Target, a DUF3145 domain-containing protein from Actinomycetes: MQRRSTQGVVFVHACPKALCQHVDWALERVIGAPVSLSWAEQPAQHGAYRAEVAWTGATGTGAKLVAALKAWPMLRFEVTEEPSQGSDGERMMYVPGHGVFRAPMSANGDLMVSEQQLRHLAATSGSGESFRHGLDALLGAAWDDDLEVYRHAGDGAPISWLHQVV

Starting minibinder: DKIIEELYKEAKEAYDKGDEEVYYKLLMVIAYLDGEEDLFQFLLDKSDFSPNFFEKLIEYFEDNDDDFTEEGVIKFIERFR

The two are predicted to dock like this:
């Protein structure tokens, strides 16, 4: 295999009705295959819709999907990319007001924090509380806190295969 | 709504051609018709569109309620540059 390929999932948690078809088209352009999402109402936000789709593509497609969707700042979405040979996976989340969170993701789905990030945090934190807050930031706690209600709305069940790793 | 569906078809054509001006104007009309205030405001802020464009577009819709068509909207958008 001369080109690295990978796979992942796009979770759109909140999208205004007028943008739903745009999201289908934007994802289709990036993935290079037809996309027709099954949009359902998002109970967590009146007038918003949610959908998810698994994708396959070249390594780096996840970042392109984020770039295509983040142009629309009112969206709430997550994108995962599985590891491929020579490249870590990636977990990405977008929330209005916070922007894009992204972190490397291991083959087991764990978010990874670099040695240098941890050493810097330890060297600059004046207390255990300060360290804990810094660590939460590195792990995307603000994004997770916002998205939690959206992840569970309507189904009564979490999306366990991805979000439980965090 | 049938007019919104027709506008999406036209928007798809503009999107595929990379005609961003027409595409964004069509999305703004769709957002207005769907009552999507945040999307509408975002598109208005991102565009260099004249405030008069939207005033005239709204007047066009109100004046042509029974005759409002996809073709008429596209012609209005292309005319107002």
């Amino acid at each position: 295999m001369q080109r690295r390929s990978t796979q992942g999932v796009v979770f759109v948690h909140a999208c205004p009705k007028a943008l739903c078809q745009h999201v289908d088209w934007a994802l289709e352009r990036v993935i290079g295959a037809p996309v027709s999402l099954s949009w359902a109402e998002q109970p967590a936000q009146h007038g918003a819709y949610r959908a998810e789709v698994a994708w396959t593509g070249a390594t780096g497609t996840g970042a392109k999907l984020v770039a295509a969707l983040k142009a629309w700042p009112m969206l709430r979405f997550e994108v995962t990319e599985e590891p491929s040979q020579g490249s870590d996976g990636e977990r990405m989340m977008y929330v209005p007001g916070h922007g894009v969170f992204r972190a490397p993701m291991s083959a087991n789905g764990d978010l990874m924090v670099s040695e240098q990030q941890l050493r810097h945090l330890a060297a600059t934190s004046g207390s255990g509380e300060s360290f804990r807050h810094g660590l939460d930031a590195l792990l995307g706690a603000a994004w997770d806190d916002d998205l939690e209600v959206y992840r569970h709305a309507g189904d009564g069940a979490p999306i366990s295969w991805l979000h439980q790793v965090v | 709504d049938k007019i919104i569906e027709e506008l999406y078809k036209e928007a798809k054509e503009a999107y595929d051609k990379g005609d961003e001006e027409v595409y964004y104007k069509l999305l703004m009309v769709i957002a207005y018709l769907d009552g999507e205030e945040d999307l509408f405001q975002f598109l208005l802020d991102k565009s260099d569109f004249s405030p008069n464009f939207f005033e005239k577009l709204i007047e066009y819709f109100e004046d042509n309620d029974d005759d409002f068509t996809e073709e008429g909207v596209i012609k209005f958008i292309e005319r107002f540059r």

All structures and binding effects here are computed predictions, not measurements.

## Leucines in helix 3

What does L39→P/L43→V do to the starting binder?

Prediction: A large loss, with no reliable binding pose. Binder L39 rests against target A18, L19, W72 and M74, and L43 against W72. Proline disrupts helices and valine has less reach, so either could spoil this hydrophobic contact.

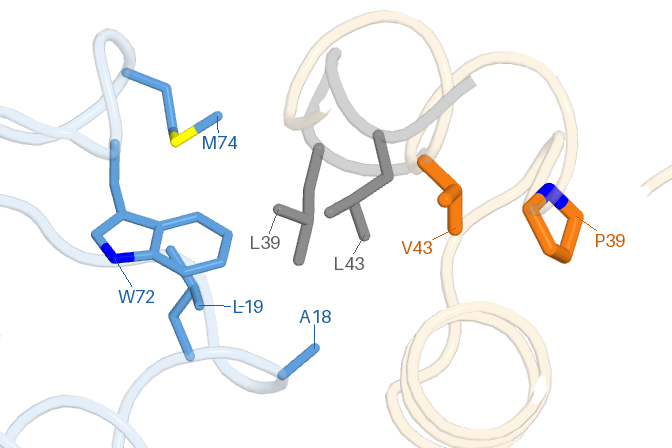
L39→P/L43→V overlaid on the earlier pose near target A18, L19, W72 and M74, with old side chains gray, new ones orange and target residues blue. The close-ups each come from a single predicted structure, whose polar contacts are dashed; a bond that most other predictions lack is treated as absent in the text.

## Positions 11 and 38

How does A11→S/D38→E fare?

Prediction: The pair is predicted to be deleterious, and the pose becomes uncertain. Binder A11 lies against target W25, while D38 only grazes target M74. A polar hydroxyl may suit the tryptophan face poorly, though neither replacement is tested alone.

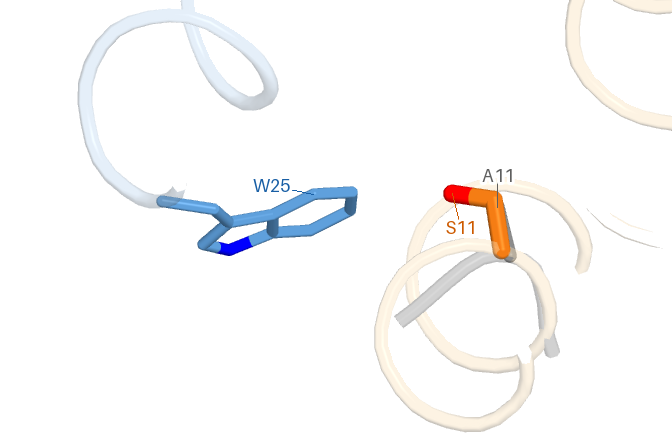
A11→S overlaid on the earlier pose near target W25.

## A charge in helix 2

What follows from A31→E?

Prediction: The modelled interaction gets much weaker, without a dependable pose. Binder A31 just brushes target A18, where a longer, charged side chain may lack room or water.

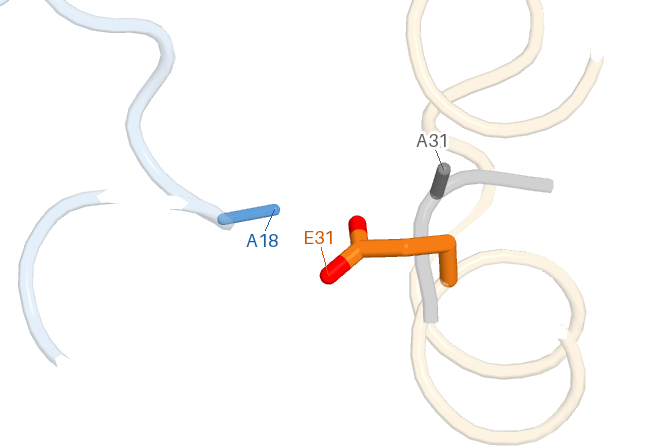
A31→E beside target A18.

## Polar residues in helix 2

How does E21→Q/L27→T compare?

Prediction: This mutant is predicted to bind better and becomes the incumbent. Binder position 21 makes no lasting target contact either way. Position 27 trades target W72 for H22, whose polar ring may suit threonine, although the effect is not isolated. Binder Y8 stops packing against target A18, and binder E36 loses its contact with target P16 and its hydrogen bond to the K17 backbone.

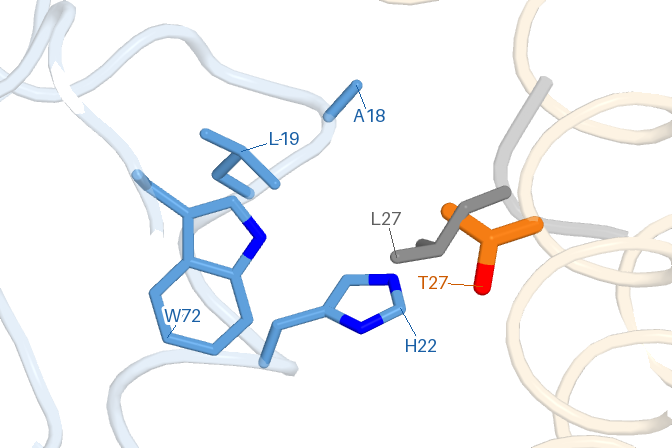
L27→T among target A18, L19, H22 and W72.

## Histidine at 15

What is the effect of Y15→H?

Prediction: It is predicted to be strongly deleterious, leaving the binder's placement unclear. Binder Y15, in helix 1, lies against target W25 and R29, and its backbone hydrogen-bonds to R29. Histidine's smaller, more polar ring probably covers them less well.

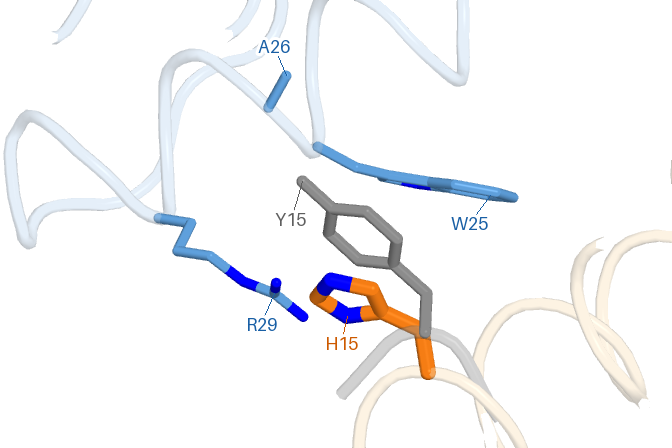
Y15→H overlaid on the earlier pose near target W25, A26 and R29.

## Two sites in helix 1

What happens with Y8→W/D16→E?

Prediction: Binding is predicted to be far worse, with no trustworthy pose. Binder Y8 hydrogen-bonds to the backbone of target A18 and touches Q21 and W25, whereas binder D16 hardly reaches target R29. Tryptophan's bulk and lack of a hydroxyl are plausible causes.

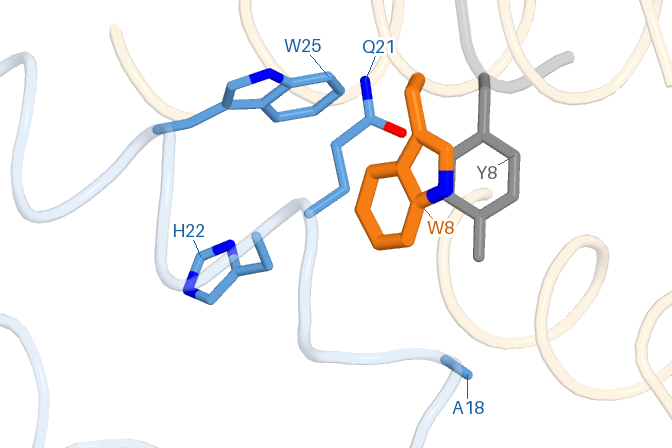
Y8→W near target A18, Q21, H22 and W25.

## Lysine at 39

How does the binder respond to L39→K?

Prediction: A large predicted loss, with no settled pose. The incumbent's L39 contacts target L19, a nonpolar neighbour that probably cannot compensate for burying a charge.

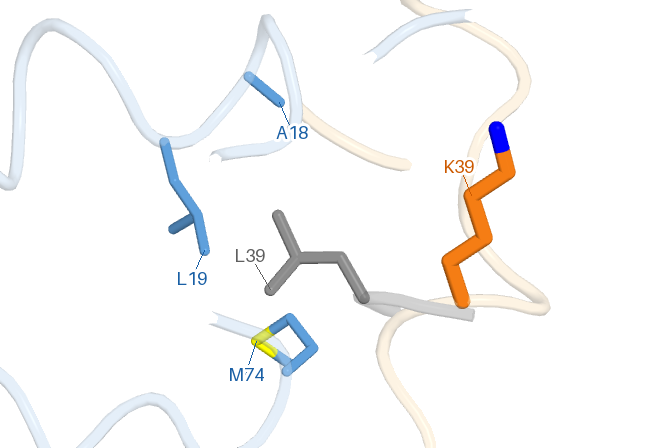
L39→K overlaid on the earlier pose near target A18, L19 and M74.

## Exchanging aromatic rings

What comes of Y8→F/Y23→W?

Prediction: The modelled interaction weakens sharply and its geometry becomes doubtful. Binder Y23, in helix 2, hydrogen-bonds to target H22 and leans on H22 and W25. The mutant removes both its hydroxyl and the one with which binder Y8 can reach target A18, so either could matter.

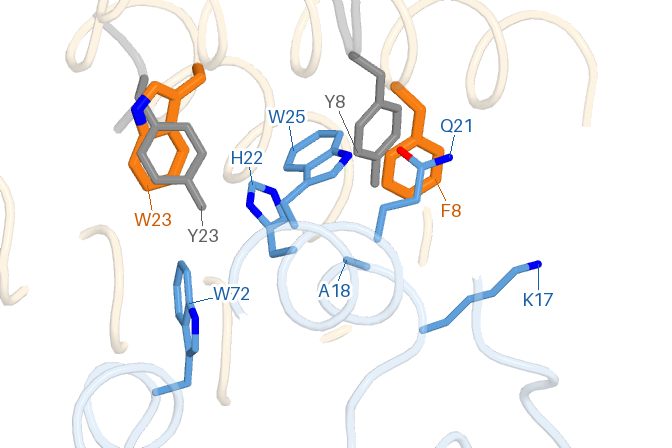
Y8→F/Y23→W near target K17, A18, Q21, H22, W25 and W72.

## Isoleucine at 8

What about Y8→I alone?

Prediction: This mutant is predicted to bind much worse and has no convincing pose. Isoleucine offers neither a ring for target Q21 and W25 nor a hydroxyl for the A18 backbone. With the other replacements here, this suggests a specific need for tyrosine.

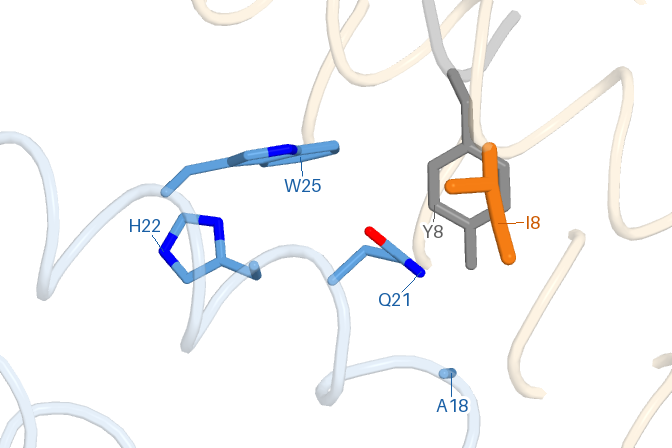
Y8→I near target A18, Q21, H22 and W25.

## Methionine at 12

What does K12→M change?

Prediction: A steep loss, with the pose unresolved. Binder K12, in helix 1, lies along target W25. Methionine could pack similarly, so that contact alone does not explain the result; the positive charge may matter.

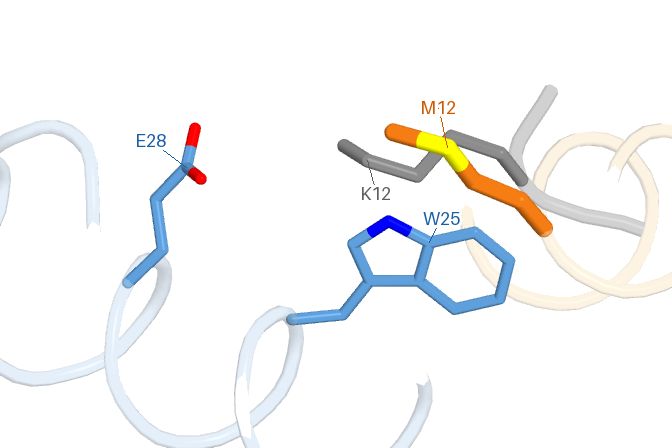
K12→M beside target W25 and E28.

## Amides for rings

How does Y15→N/F42→Q perform?

Prediction: It is predicted to be highly deleterious, and no clear pose emerges. Binder Y15 covers target W25 and R29, while F42, in helix 3, covers target W72, P73 and M74. Smaller, polar amides probably give up packing at both patches.

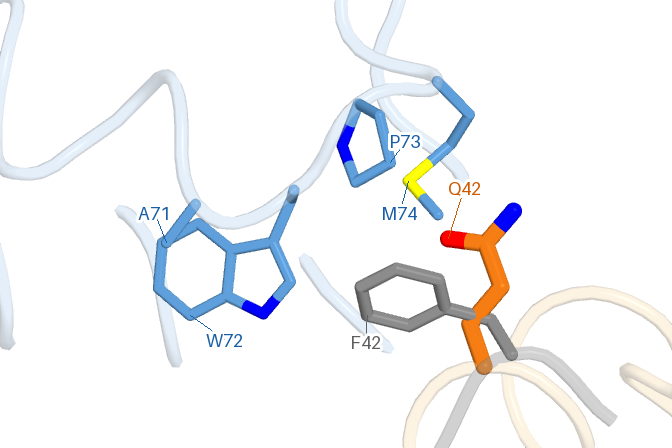
F42→Q near target A71, W72, P73 and M74.

## The loop and helix 3

What results from E36→D/F42→M?

Prediction: Modelled binding becomes far weaker, with no secure placement. Binder loop residue E36 touches target A18, and aspartate shortens its reach. Methionine stays hydrophobic but lacks the flat ring that F42 presents to target W72, P73 and M74. Their separate effects are unknown.

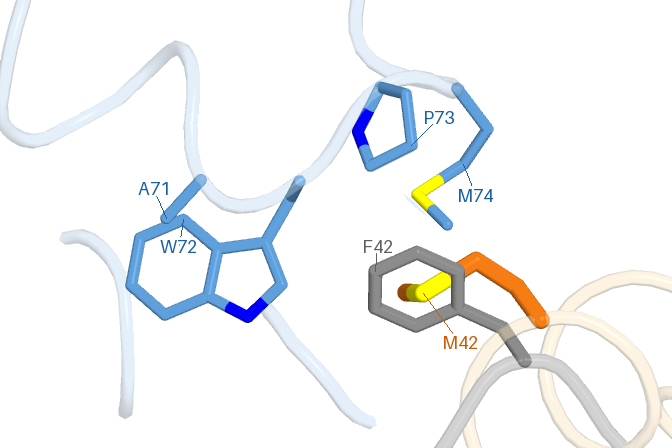
F42→M near target A71, W72, P73 and M74.

## Proline in a loop

What does T69→P do?

Prediction: It is predicted to be neutral, and the incumbent stays. Neither residue at this binder position makes a persistent target contact, which probably explains the tolerance.

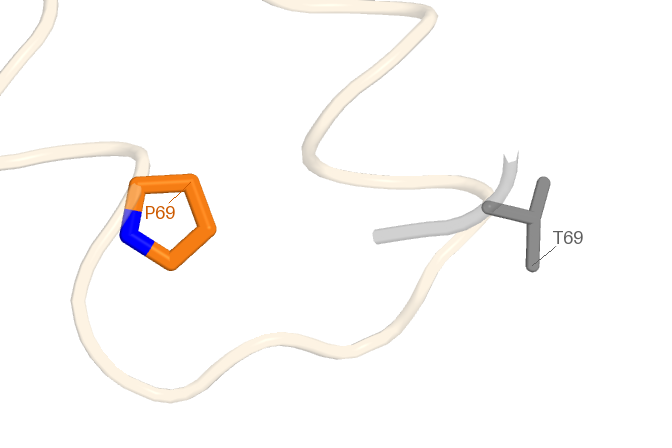
T69→P, with the old binder overlaid on the new pose and no target residue close enough to draw.

## Tyrosine at 34

How does D34→Y affect the complex?

Prediction: A predicted gain, making this mutant the incumbent. Binder D34, in helix 2, has no stable target contact, but tyrosine reaches target K17 and A18, probably adding useful packing. Binder Y8 also gains contacts with target A18 and H22 and a hydrogen bond to the K17 backbone, while binder Y23 loses its hydrogen bond to target H22.

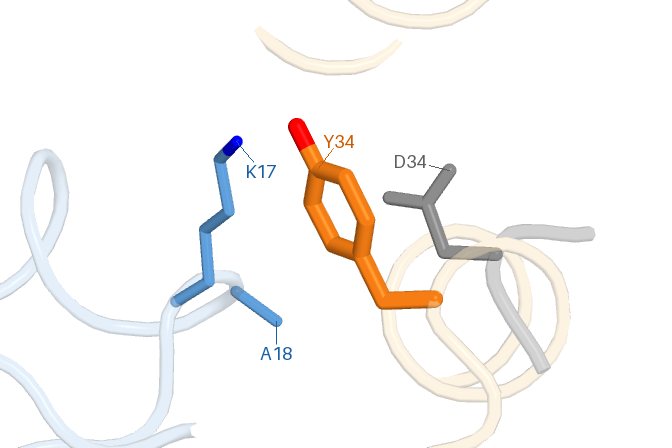
D34→Y beside target K17 and A18.

## Larger residues at 36 and 39

What happens with E36→R/L39→Y?

Prediction: The mutant is predicted to bind far worse, and its pose is unreliable. Binder E36 now touches target P16, K17 and A18 and hydrogen-bonds to the backbone of the latter two. Arginine cannot accept such bonds as glutamate does, and tyrosine may crowd the space that binder L39 fills among target L19, W72 and M74.

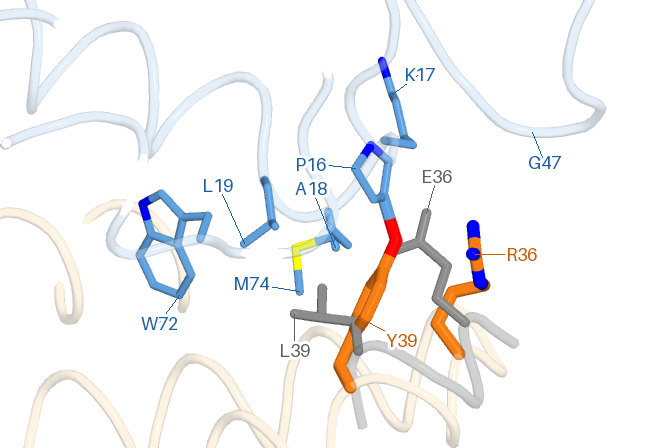
E36→R/L39→Y near target P16, K17, A18, L19, G47, W72 and M74.

## Replacing two tyrosines

What is the outcome of Y15→F/Y34→L?

Prediction: A large predicted loss, which the contacts do not explain. Binder F15 keeps its packing on target W25 and R29 and its backbone hydrogen bond to R29, and binder L34 still touches target K17 and A18. The missing hydroxyls or the ring at 34 may contribute.

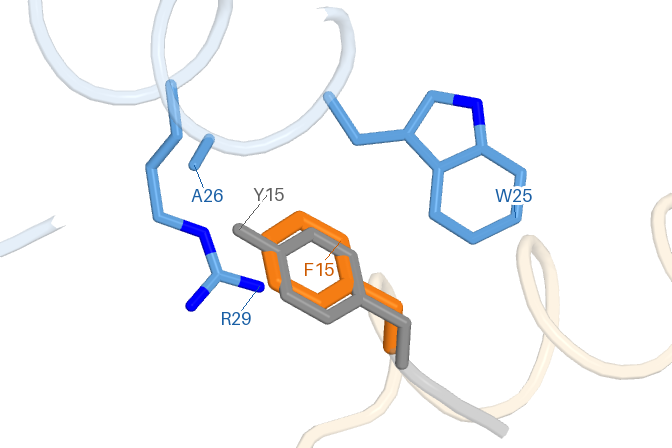
Y15→F near target W25, A26 and R29.

## An isomer at 30

How does I30→L compare?

Prediction: It is predicted to be beneficial and joins the incumbent. In helix 2, binder I30 presses against target A18, whereas leucine only skims A18 and H22. Binder Y24 gains contact with target W72, so the benefit may be indirect, perhaps from a better-seated helix.

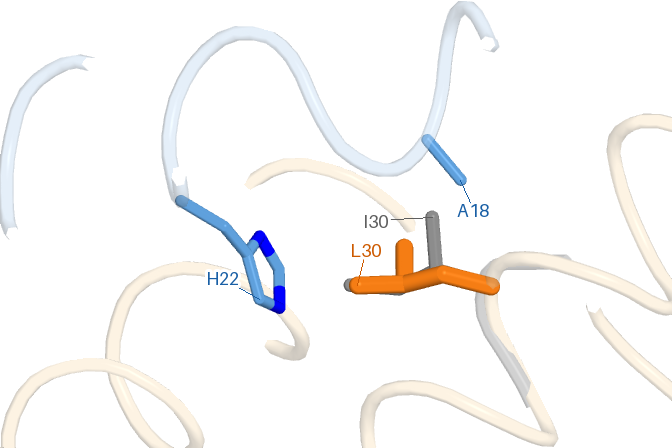
I30→L near target A18 and H22.

## Methionine at 11

What does A11→M bring?

Prediction: The modelled interaction gets weaker. Methionine still touches target W25, but binder Y8 loses its hydrogen bond to target A18 and its packing on H22 and W25. Binder Y23 regains its hydrogen bond to target H22 and binder L30 packs against target A18, apparently without compensating. The larger side chain probably displaces Y8.

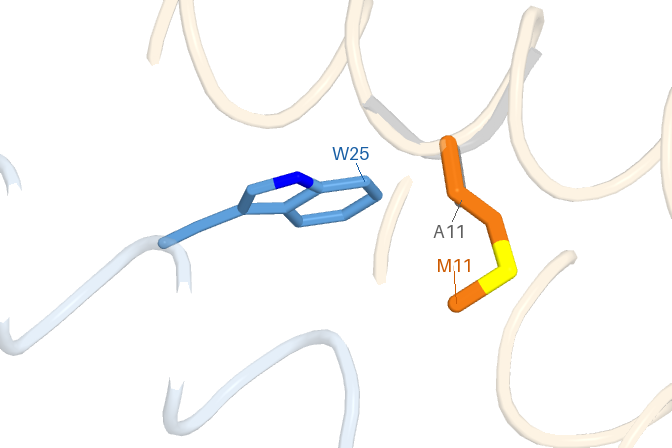
A11→M beside target W25.

## What the target wants

The best design carries E21→Q/L27→T/I30→L/D34→Y. It has a confidently modelled interface and is predicted to bind far better than the starting binder.

Final sequence: DKIIEELYKEAKEAYDKGDEQVYYKLTMVLAYLYGEEDLFQFLLDKSDFSPNFFEKLIEYFEDNDDDFTEEGVIKFIERFR

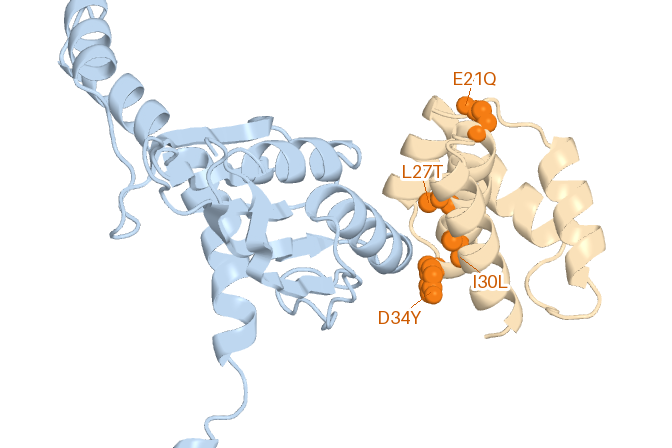
The final complex, with the target pale blue, the binder pale orange and side chains that differ from the start as orange spheres.

Around target W25, the predictions favor a small, nonpolar binder A11, a positively charged K12 and tyrosines at 8 and 15. In the final model, binder Y8 hydrogen-bonds to the target A18 backbone and Y15 to target R29. Target H22 meets binder Y23 and hydrogen-bonds with the small, polar T27, with leucine preferred over isoleucine nearby at 30.

At target P16, K17 and A18, the predictions favor the ring of binder Y34 and the backbone-binding glutamate at 36. The hydrophobic target patch of L19, W72, P73 and M74 is covered by binder L39, F42 and L43, with Y23 and Y24 also reaching W72.

The predictions argue against charge at binder positions 31 and 39, extra bulk at 11 and replacing the interface tyrosines. Less certainly, since these replacements come in pairs, they also disfavor proline or tyrosine at 39, aspartate or arginine at 36, and losing the ring at 42.